Substitutions in an antibody Fv against a bacterial acyltransferase

The surface that the antibody covered on this bacterial acyltransferase was made mostly of loops, with small contributions from a helix and a strand. It offered a mixture of aromatic, polar and charged side chains. All structures and binding effects described here, however plausible, were computed rather than measured.

Target sequence: MAIYGIGAYYQTDVSQDFINNNLVGTGWSINDAPEIHAYIRTLKVGDIVYIKSYSPSSPDIIVKGIGIIRDHIIISNSYVTCGRNVIWKNTEEIRVQKPSEKNNVRANTLYEEFHPDVQKFILNNI

Starting Fv: VH: QVQLVQSGAEVKKPGASVKVSCKAFGYTFTDYIIHWVRQAPGQGLEWVGWINLKNGETRYAQKFQGRVTMTRDTSISTAYMELSRLRSDDTAVYYCARTHIYKPKGMDSWGQGTMVTVSS VL: DIQMTQSPSSVSASVGDRVTIACQASQYDEFRLNWYQQRPGKAPQLLIYKASSLHSGVPSRFSGSGSGTDFTLTINSLQPEDFATYYCQQPGYYSYTFGGGTKLEIK

The two are predicted to dock like this:
């Protein structure tokens, strides 16, 4: 079981659509983002995913939802080109101070969460 | 088959308002953002703002805050841009253009443009 | 707001030439840069999105590259129909600013 952060903000914030439709994923085609597609396909049932958001005026990571990968099915629909079904456990917006050494929240759409402070925060709020 | 069709040219006096329409064909209207982009004669492209056609959220370039209103009517697949307190330097061709909310690939379809001329 | 500086403002070239157009953002942003072509008297058309991905129907002689603040559009083997003005554009939190444009004239 691992913890992953995924972004839901491209032109506008689509996190509520992810929450309402019980999914996470990417809108990029496999040709445009093969690495993200491969990553999504390797997520295991029971892995924890959180929707991370960016605030340019704040040192915080904004967490829009915390959930669990529900099954092995790869979905493709109007919301995602490649995605996974999610059981949402906490959909309240909450904030965690971004550790100063963590540089990947804005730079990466999808990442495994290795920082112990963020892992502890996510686990305490699921 | 995808097409954005805009309303016709307008001639206005300073201080008036103009409302330009953009009707969509051949795709699911509410999956998109509509941008409005203008181009003064002999000049480059200038972004005016966008409207999210699913939820009505708008964002305007700071230059236009307080003078522009973007709306939509989903029942007829039409977006609108209204610009008020017109000045001569608002003379431009106004384009609408779409970007997918969930699967963005830039402004992938454009209307034909609407010439707005502001003169006394 | 992020300012987009596009160079050159115009370029004159012959059919078959290789042309490179540069676009520089004033700040690094995570959002991907787009390129548009505008032929005289026509609406702009999407050429490249996400810095390097060709839009459907765009000839393979067009390519885009770049990262960070520096981006380029390259046209290999210039054709007569490539006479147009080219704009870069960065979507993002701050603005959807277009570059000033590059007018490509065919000798």
């Amino acid at each position: 079981m691992a913890i992953y952060g995924i972004g839901a903000y491209y032109q506008t914030d689509v996190s509520q659509d992810f929450i309402n439709n019980n999914l996470v994923g990417t809108g990029w085609s496999i040709n445009d983002a093969p690495e993200i597609h491969a990553y999504i396909r390797t997520l295991k049932v029971g892995d924890i995913v959180y929707i991370k958001s960016y605030s340019p005026s704040s040192p915080d990571i904004i967490v829009k939802g915390i959930g669990i990968i529900r099954d092995h099915i790869i979905i493709s629909n109007s919301y995602v080109t490649c995605g996974r079904n999610v059981i949402w456990k906490n959909t309240e917006e909450i904030r965690v101070q971004k550790p100063s050494e963590k540089n990947n929240v804005r730079a990466n759409t999808l990442y495994e969460e290795f920082h112990p402070d963020v892992q502890k925060f996510i686990l305490n709020n699921i | 088959q995808v097409q954005l069709v805009q309303s016709g040219a307008e001639v206005k006096k300073p201080g008036a308002s103009v409302k330009v329409s953009c009707k969509a064909f051949g795709y699911t209207f509410t999956d998109y953002i509509i941008h409005w982009v203008r181009q003064a004669p002999g000049q480059g492209l200038e972004w005016v703002g966008w409207i999210n056609l699913k939820n009505g959220e708008t964002r305007y370039a700071q230059k236009f805050q307080g003078r522009v209103t973007m709306t939509r009517d989903t029942s007829i697949s039409t977006a609108y841009m209204e610009l008020s307190r017109l000045r001569s330097d608002d003379t431009a061709v106004y384009y609408c253009a779409r970007t997918h909310i969930y699967k963005p690939k830039g402004m992938d379809s454009w209307g034909q443009g609407t010439m707005v001329t502001v003169s006394s | 707001d992020i300012q987009m500086t596009q160079s050159p403002s115009s370029v004159s070239a012959s059919v078959g030439d290789r042309v490179t157009i540069a676009c520089q953002a004033s700040q690094y942003d995570e959002f991907r840069l787009n390129w548009y072509q505008q032929r005289p008297g026509k609406a702009p058309q999407l050429l490249i999105y996400k810095a390097s991905s060709l839009h459907s129907g765009v000839p393979s002689r067009f390519s885009g590259s770049g990262s960070g603040t520096d981006f380029t559009l390259t046209i290999n083997s210039l054709q007569p129909e490539d006479f147009a003005t080219y704009y870069c554009q960065q979507p993002g939190y701050y603005s959807y600013t277009f570059g000033g444009g590059t007018k490509l004239e065919i000798k």

Antibody residues carry the prefix H: for the heavy chain or L: for the light chain, and unprefixed residues belong to the target. Numbering is sequential along each chain and follows no antibody scheme. Each variant was made from, and compared with, the best design up to that point, called the parent sequence.

The first variant had glycine in place of L:Phe31, which was predicted to be neutral. This CDR-L1 ring had rested against Tyr9 and Tyr10, whereas glycine made no lasting contact. Nearby L:Arg32 gained a hydrogen bond to the Tyr10 backbone, which may have offset the lost packing. The phenylalanine was kept.

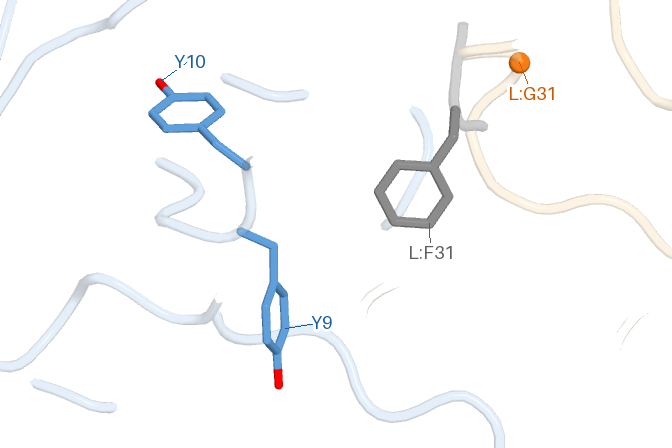
Glycine in place of L:Phe31 near Tyr9 and Tyr10, with the old side chain gray, the new residue orange and the target residues blue. Here and below, any dashes link polar atoms that lie close in one sampled model; the text counts only contacts that most of the models share.

With asparagine in place of H:His100, serine in place of H:Lys103 and arginine in place of L:Tyr93, predicted affinity increased. In CDR-H3, the histidine had only grazed Ser78, and asparagine found no steady partner. The lysine had lain against Gly27 and Val80 and hydrogen-bonded to the Asn77 backbone, while the smaller serine sat against Trp28. In CDR-L3, arginine preserved the packing with Tyr9 and added a hydrogen bond to it through its own backbone, although it brought a positive charge close to Arg106.

Elsewhere, H:Pro104 met Trp28, and salt bridges formed from H:Lys105 to Asp32 and from L:Glu30 to Arg106. These gains may have outweighed the loss of other packing against Gln11 and Trp28, but no single substitution could be credited. All three entered the parent sequence.

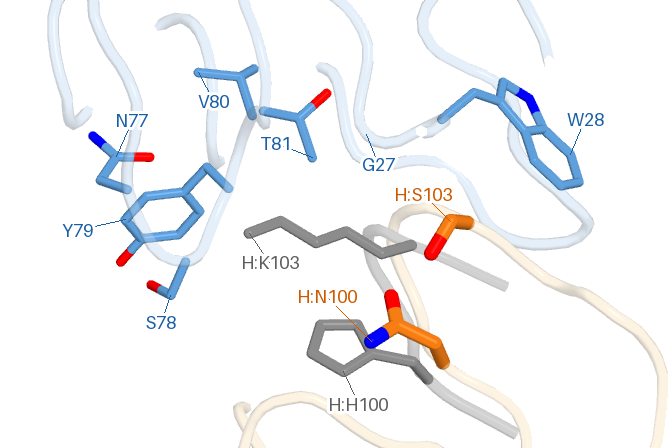
Serine in place of H:Lys103 and asparagine in place of H:His100, shown with Gly27, Trp28 and the stretch from Asn77 to Thr81.

A variant combining glutamate in place of H:Asp31, arginine in place of L:Glu30 and leucine in place of L:Arg93 was expected to be a much weaker binder. The original residues had, respectively, brushed Ser78, paired with Arg106 and engaged Tyr9. The variant could not be placed reliably on the target, so its contacts were unknown. Repulsion between L:Arg30 and Arg106 was one possible cause, and the set was discarded.

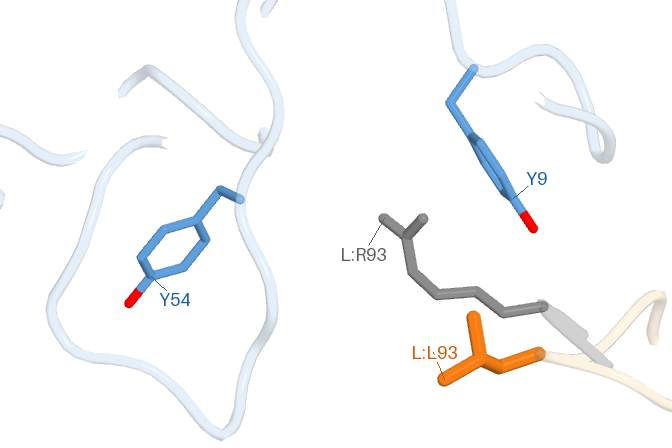
Leucine in place of L:Arg93, overlaid on the parent sequence's pose beside Tyr9 and Tyr54.

Asparagine in place of H:Lys105, together with glutamine in place of L:Glu30, was predicted to be strongly deleterious. Neutral amides replaced the charged partners of Asp32 and Arg106, and no dependable binding arrangement emerged. Giving up both salt bridges at once may have been too costly, though this did not show that either was indispensable. The parent sequence stood.

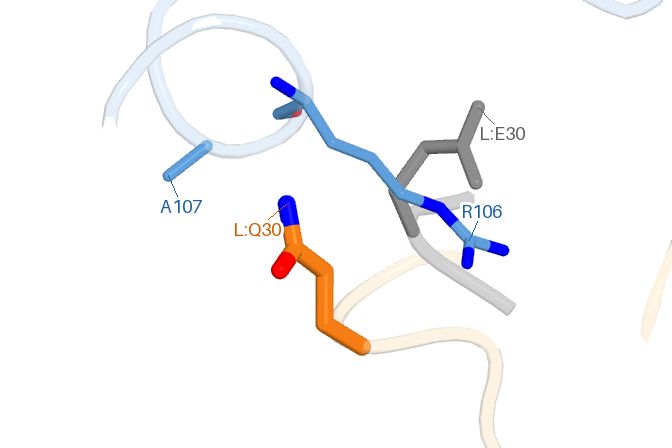
Glutamine in place of L:Glu30, overlaid on the parent sequence's pose beside Arg106 and Ala107.

The variant with leucine in place of H:Ile33 and tyrosine in place of H:Lys105 outperformed the parent sequence in silico. In CDR-H1, isoleucine had touched Thr12, and leucine leaned on Gln11 instead. Where the lysine had offered a salt bridge to Asp32, tyrosine packed against Trp28 and Asp32 and hydrogen-bonded to Asp32 and to both the side chain and backbone of Ser29. The backbones of H:Tyr105 and H:Ser103 also bonded to Gln11.

A ring tipped with a hydroxyl seemed well suited to a patch where tryptophan lay beside polar groups, although the leucine's share of the gain was not separated out. Both substitutions were carried forward, even though the salt bridge from L:Glu30 to Arg106 had disappeared.

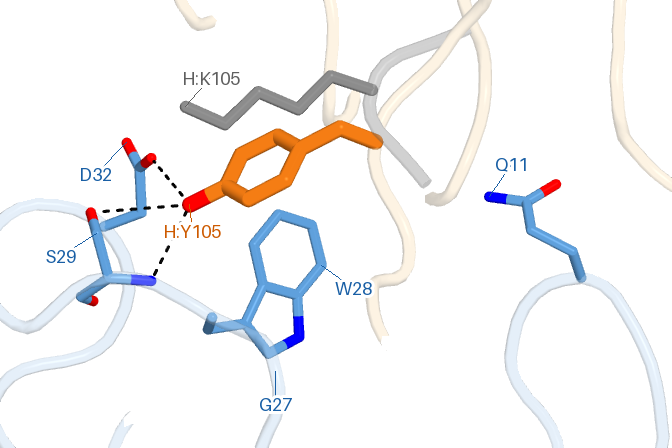
Tyrosine in place of H:Lys105, shown with Gln11, Gly27, Trp28, Ser29 and Asp32.

On its own, leucine in place of H:Asp31 was predicted to be beneficial. The aspartate in CDR-H1 had scarcely reached Ser78, but leucine settled against it, and H:Lys54 in CDR-H2 gained a salt bridge to Asp17. A nonpolar side chain probably fitted here more easily than a carboxylate, which is costly to strip of water without a good partner. The leucine joined the parent sequence.

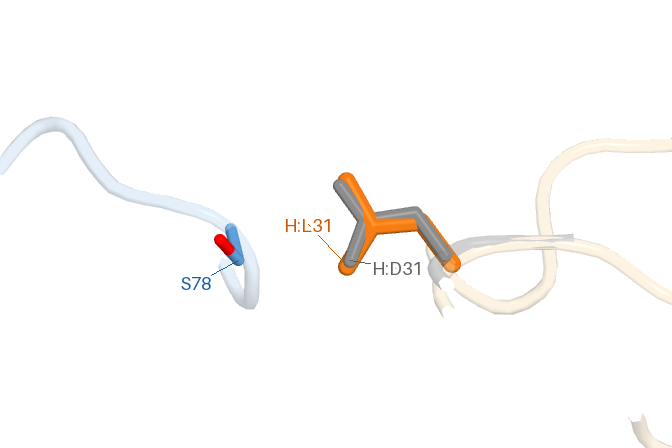
Leucine in place of H:Asp31, next to Ser78.

Leucine in place of L:Lys50 and asparagine in place of L:Tyr96 sharply decreased predicted affinity. In CDR-L2, leucine lay against Trp28 and Asp32 but could not reproduce the lysine's hydrogen bond to the Asp32 backbone. In CDR-L3, tyrosine had bonded to both the backbone and side chain of Gln11, which the shorter asparagine hardly reached. H:Thr99 also lost its hydrogen bond to Gln11. The L:Glu30 salt bridge returned but apparently could not compensate, and neither substitution was kept.

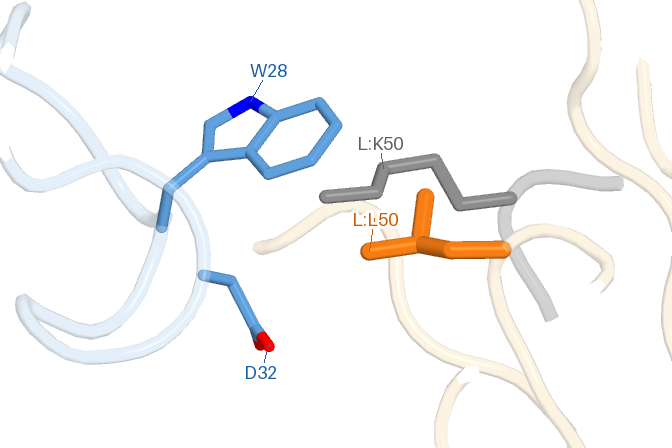
Leucine in place of L:Lys50, shown with Trp28 and Asp32.

Serine in place of H:Tyr105 was expected to hurt greatly. The packing and hydrogen bonds across Trp28, Ser29 and Asp32 vanished, leaving only a glancing contact with Gln11, and H:Ser103 came away from Gly27. Since serine also carries a hydroxyl, this single change suggested that the ring's reach and surface were what mattered. Tyrosine stayed.

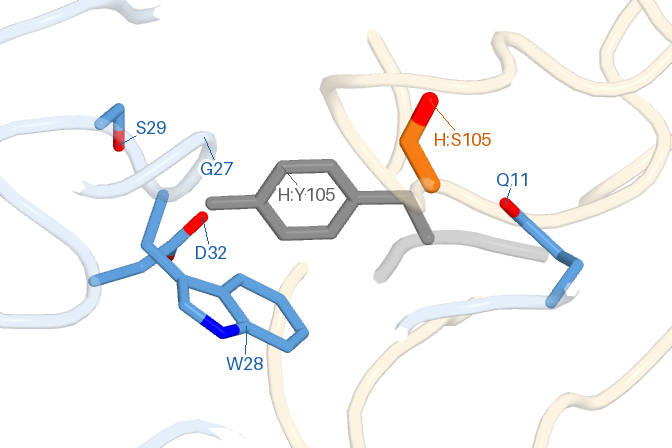
Serine in place of H:Tyr105, shown with Gln11, Gly27, Trp28, Ser29 and Asp32.

Pairing isoleucine in place of H:Leu31 with leucine in place of H:Pro104 gave a variant that underperformed by a wide margin in silico. The contacts did not readily explain this: isoleucine still met Ser78, and leucine retained the proline's packing with Tyr10 and Trp28 while adding Gln11. Other contacts even appeared, although H:Thr99 lost its hydrogen bond to Gln11. Proline restricts the backbone and may have held CDR-H3 in a useful shape. The pair was dropped.

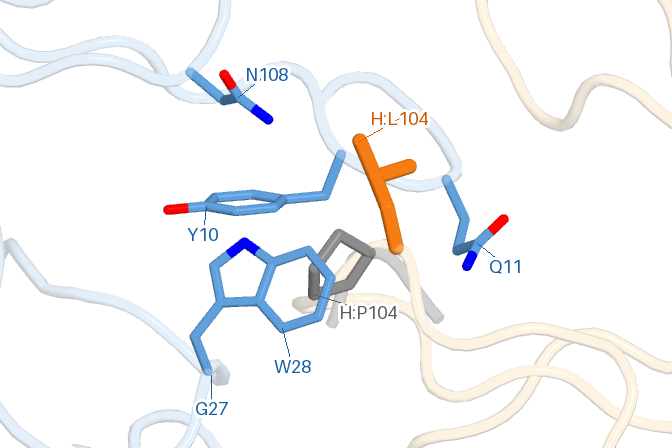
Leucine in place of H:Pro104, shown with Tyr10, Gln11, Gly27, Trp28 and Asn108.

Aspartate in place of L:Arg32 left predicted affinity about the same. The arginine in CDR-L1 had only skimmed Tyr9 and Tyr10, and aspartate made no persistent contact. The position seemed peripheral enough to tolerate a charge reversal, and the parent sequence was unchanged.

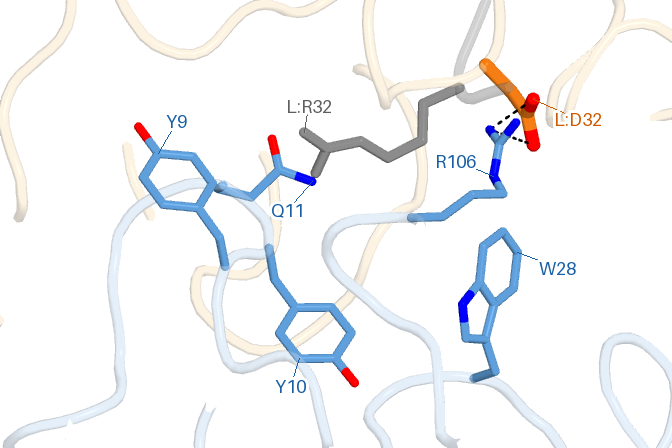
Aspartate in place of L:Arg32, shown with Tyr9, Tyr10, Gln11, Trp28 and Arg106.

Glutamate in place of H:Tyr102 was predicted to be highly deleterious. This CDR-H3 tyrosine had nestled against Val14, Asp17 and Tyr79 and hydrogen-bonded to Asp17. The variant had no trustworthy modelled position, but removing the ring and bringing a negative charge toward Asp17 were both plausible causes. It was set aside.

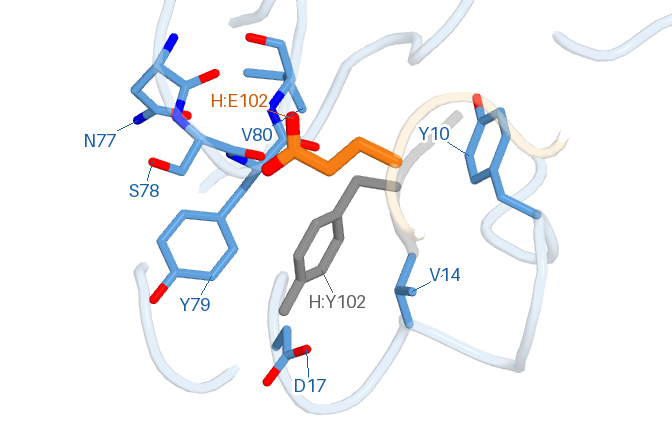
Glutamate in place of H:Tyr102, overlaid on the parent sequence's pose near Val14, Asp17 and Tyr79.

Valine in place of H:Lys54, serine in place of H:Tyr102 and valine in place of L:Arg93 were together expected to give a far weaker binder. The lysine had paired with Asp17, the tyrosine had filled the patch beside it, and the arginine had engaged Tyr9 and the Tyr54 backbone. Shorter side chains probably could not span those gaps, but without a reliable structure the loss could not be traced further. None was adopted.

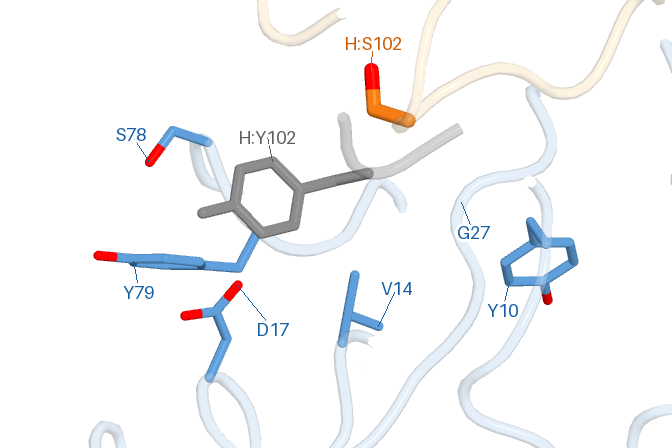
Serine in place of H:Tyr102, with target residues including Val14, Asp17 and Tyr79.

With glutamine in place of H:Trp50, tryptophan in place of L:Tyr28 and arginine in place of L:Tyr49, predicted affinity decreased steeply. The CDR-H2 tryptophan had covered Thr12, whereas glutamine only brushed Gln11. In CDR-L1, a backbone hydrogen bond to Arg106 gave way to packing with Ala107. At the framework position, arginine formed a salt bridge to Asp32, replacing the tyrosine's packing and hydrogen bond, and L:Ser53 also bonded to Asp32. Lost aromatic packing may have outweighed these new contacts, and the parent sequence was retained.

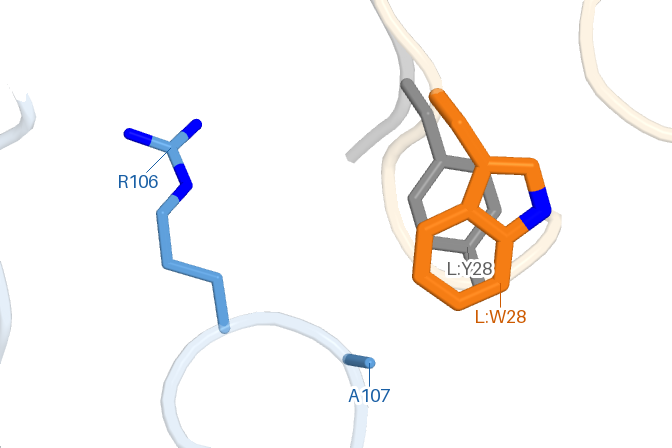
Tryptophan in place of L:Tyr28 beside Arg106 and Ala107, with the parent antibody overlaid on the variant's pose.

A variant carrying leucine in place of H:Pro104, tryptophan in place of L:Gly92 and glutamine in place of L:Tyr96 underperformed badly in silico. Leucine again preserved the contacts with Tyr10 and Trp28. The glycine had lightly touched Tyr9, and the bulky tryptophan found no stable contact. Glutamine lost the tyrosine's hydrogen bonds to Gln11, and the one from H:Thr99 went too. Disruption around Gln11 was a plausible explanation, and the variant was rejected.

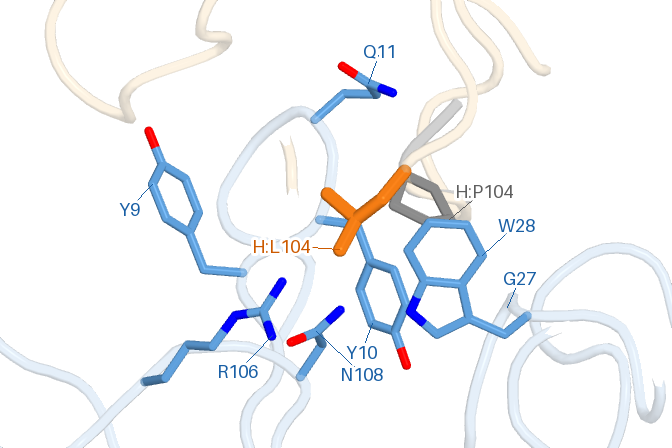
Leucine in place of H:Pro104, with target residues including Tyr9, Tyr10, Gln11 and Trp28.

The best design overall was the one completed by leucine in place of H:Asp31. It also carried H:Leu33, H:Asn100, H:Ser103, H:Tyr105 and L:Arg93. It was predicted to bind far better than the starting Fv, and its interface was modelled with confidence.

Best design: VH: QVQLVQSGAEVKKPGASVKVSCKAFGYTFTLYLIHWVRQAPGQGLEWVGWINLKNGETRYAQKFQGRVTMTRDTSISTAYMELSRLRSDDTAVYYCARTNIYSPYGMDSWGQGTMVTVSS VL: DIQMTQSPSSVSASVGDRVTIACQASQYDEFRLNWYQQRPGKAPQLLIYKASSLHSGVPSRFSGSGSGTDFTLTINSLQPEDFATYYCQQPGRYSYTFGGGTKLEIK

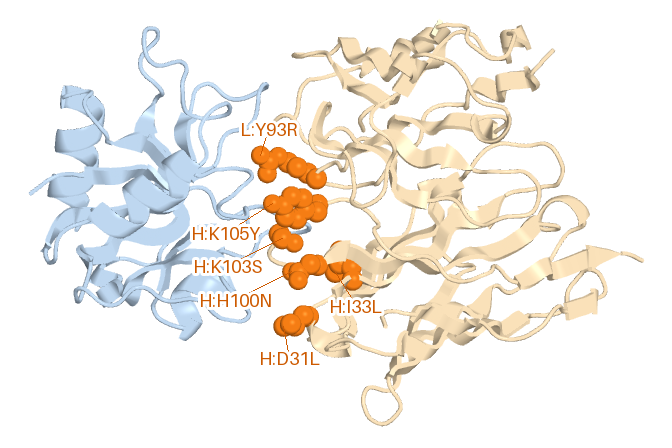
The whole complex, with the target pale blue, the antibody pale orange and side chains that differ from the start shown as orange spheres.

Taken together, the predictions favored an interface carried by CDR-H3 and organized around Gln11. That residue was hydrogen-bonded by H:Thr99, L:Tyr96 and the backbones of H:Ile101, H:Ser103 and H:Tyr105. Single substitutions gave the clearest support to tyrosine at H:102, facing Val14, Asp17 and Tyr79, to tyrosine at H:105, facing Trp28, Ser29 and Asp32, and to leucine over aspartate at H:31, beside Ser78.

Less directly, the combined substitutions favored keeping proline at H:104, aromatic side chains at H:50, L:49 and L:96, and long basic side chains at H:54, L:50 and L:93. Positions L:31 and L:32 tolerated the changes tried. The predictions argued against shortening the central tyrosines, pointing an acid at Asp17 or disturbing the hydrogen bonds to Gln11, and an extra salt bridge did not rescue variants that gave up established packing and hydrogen bonds.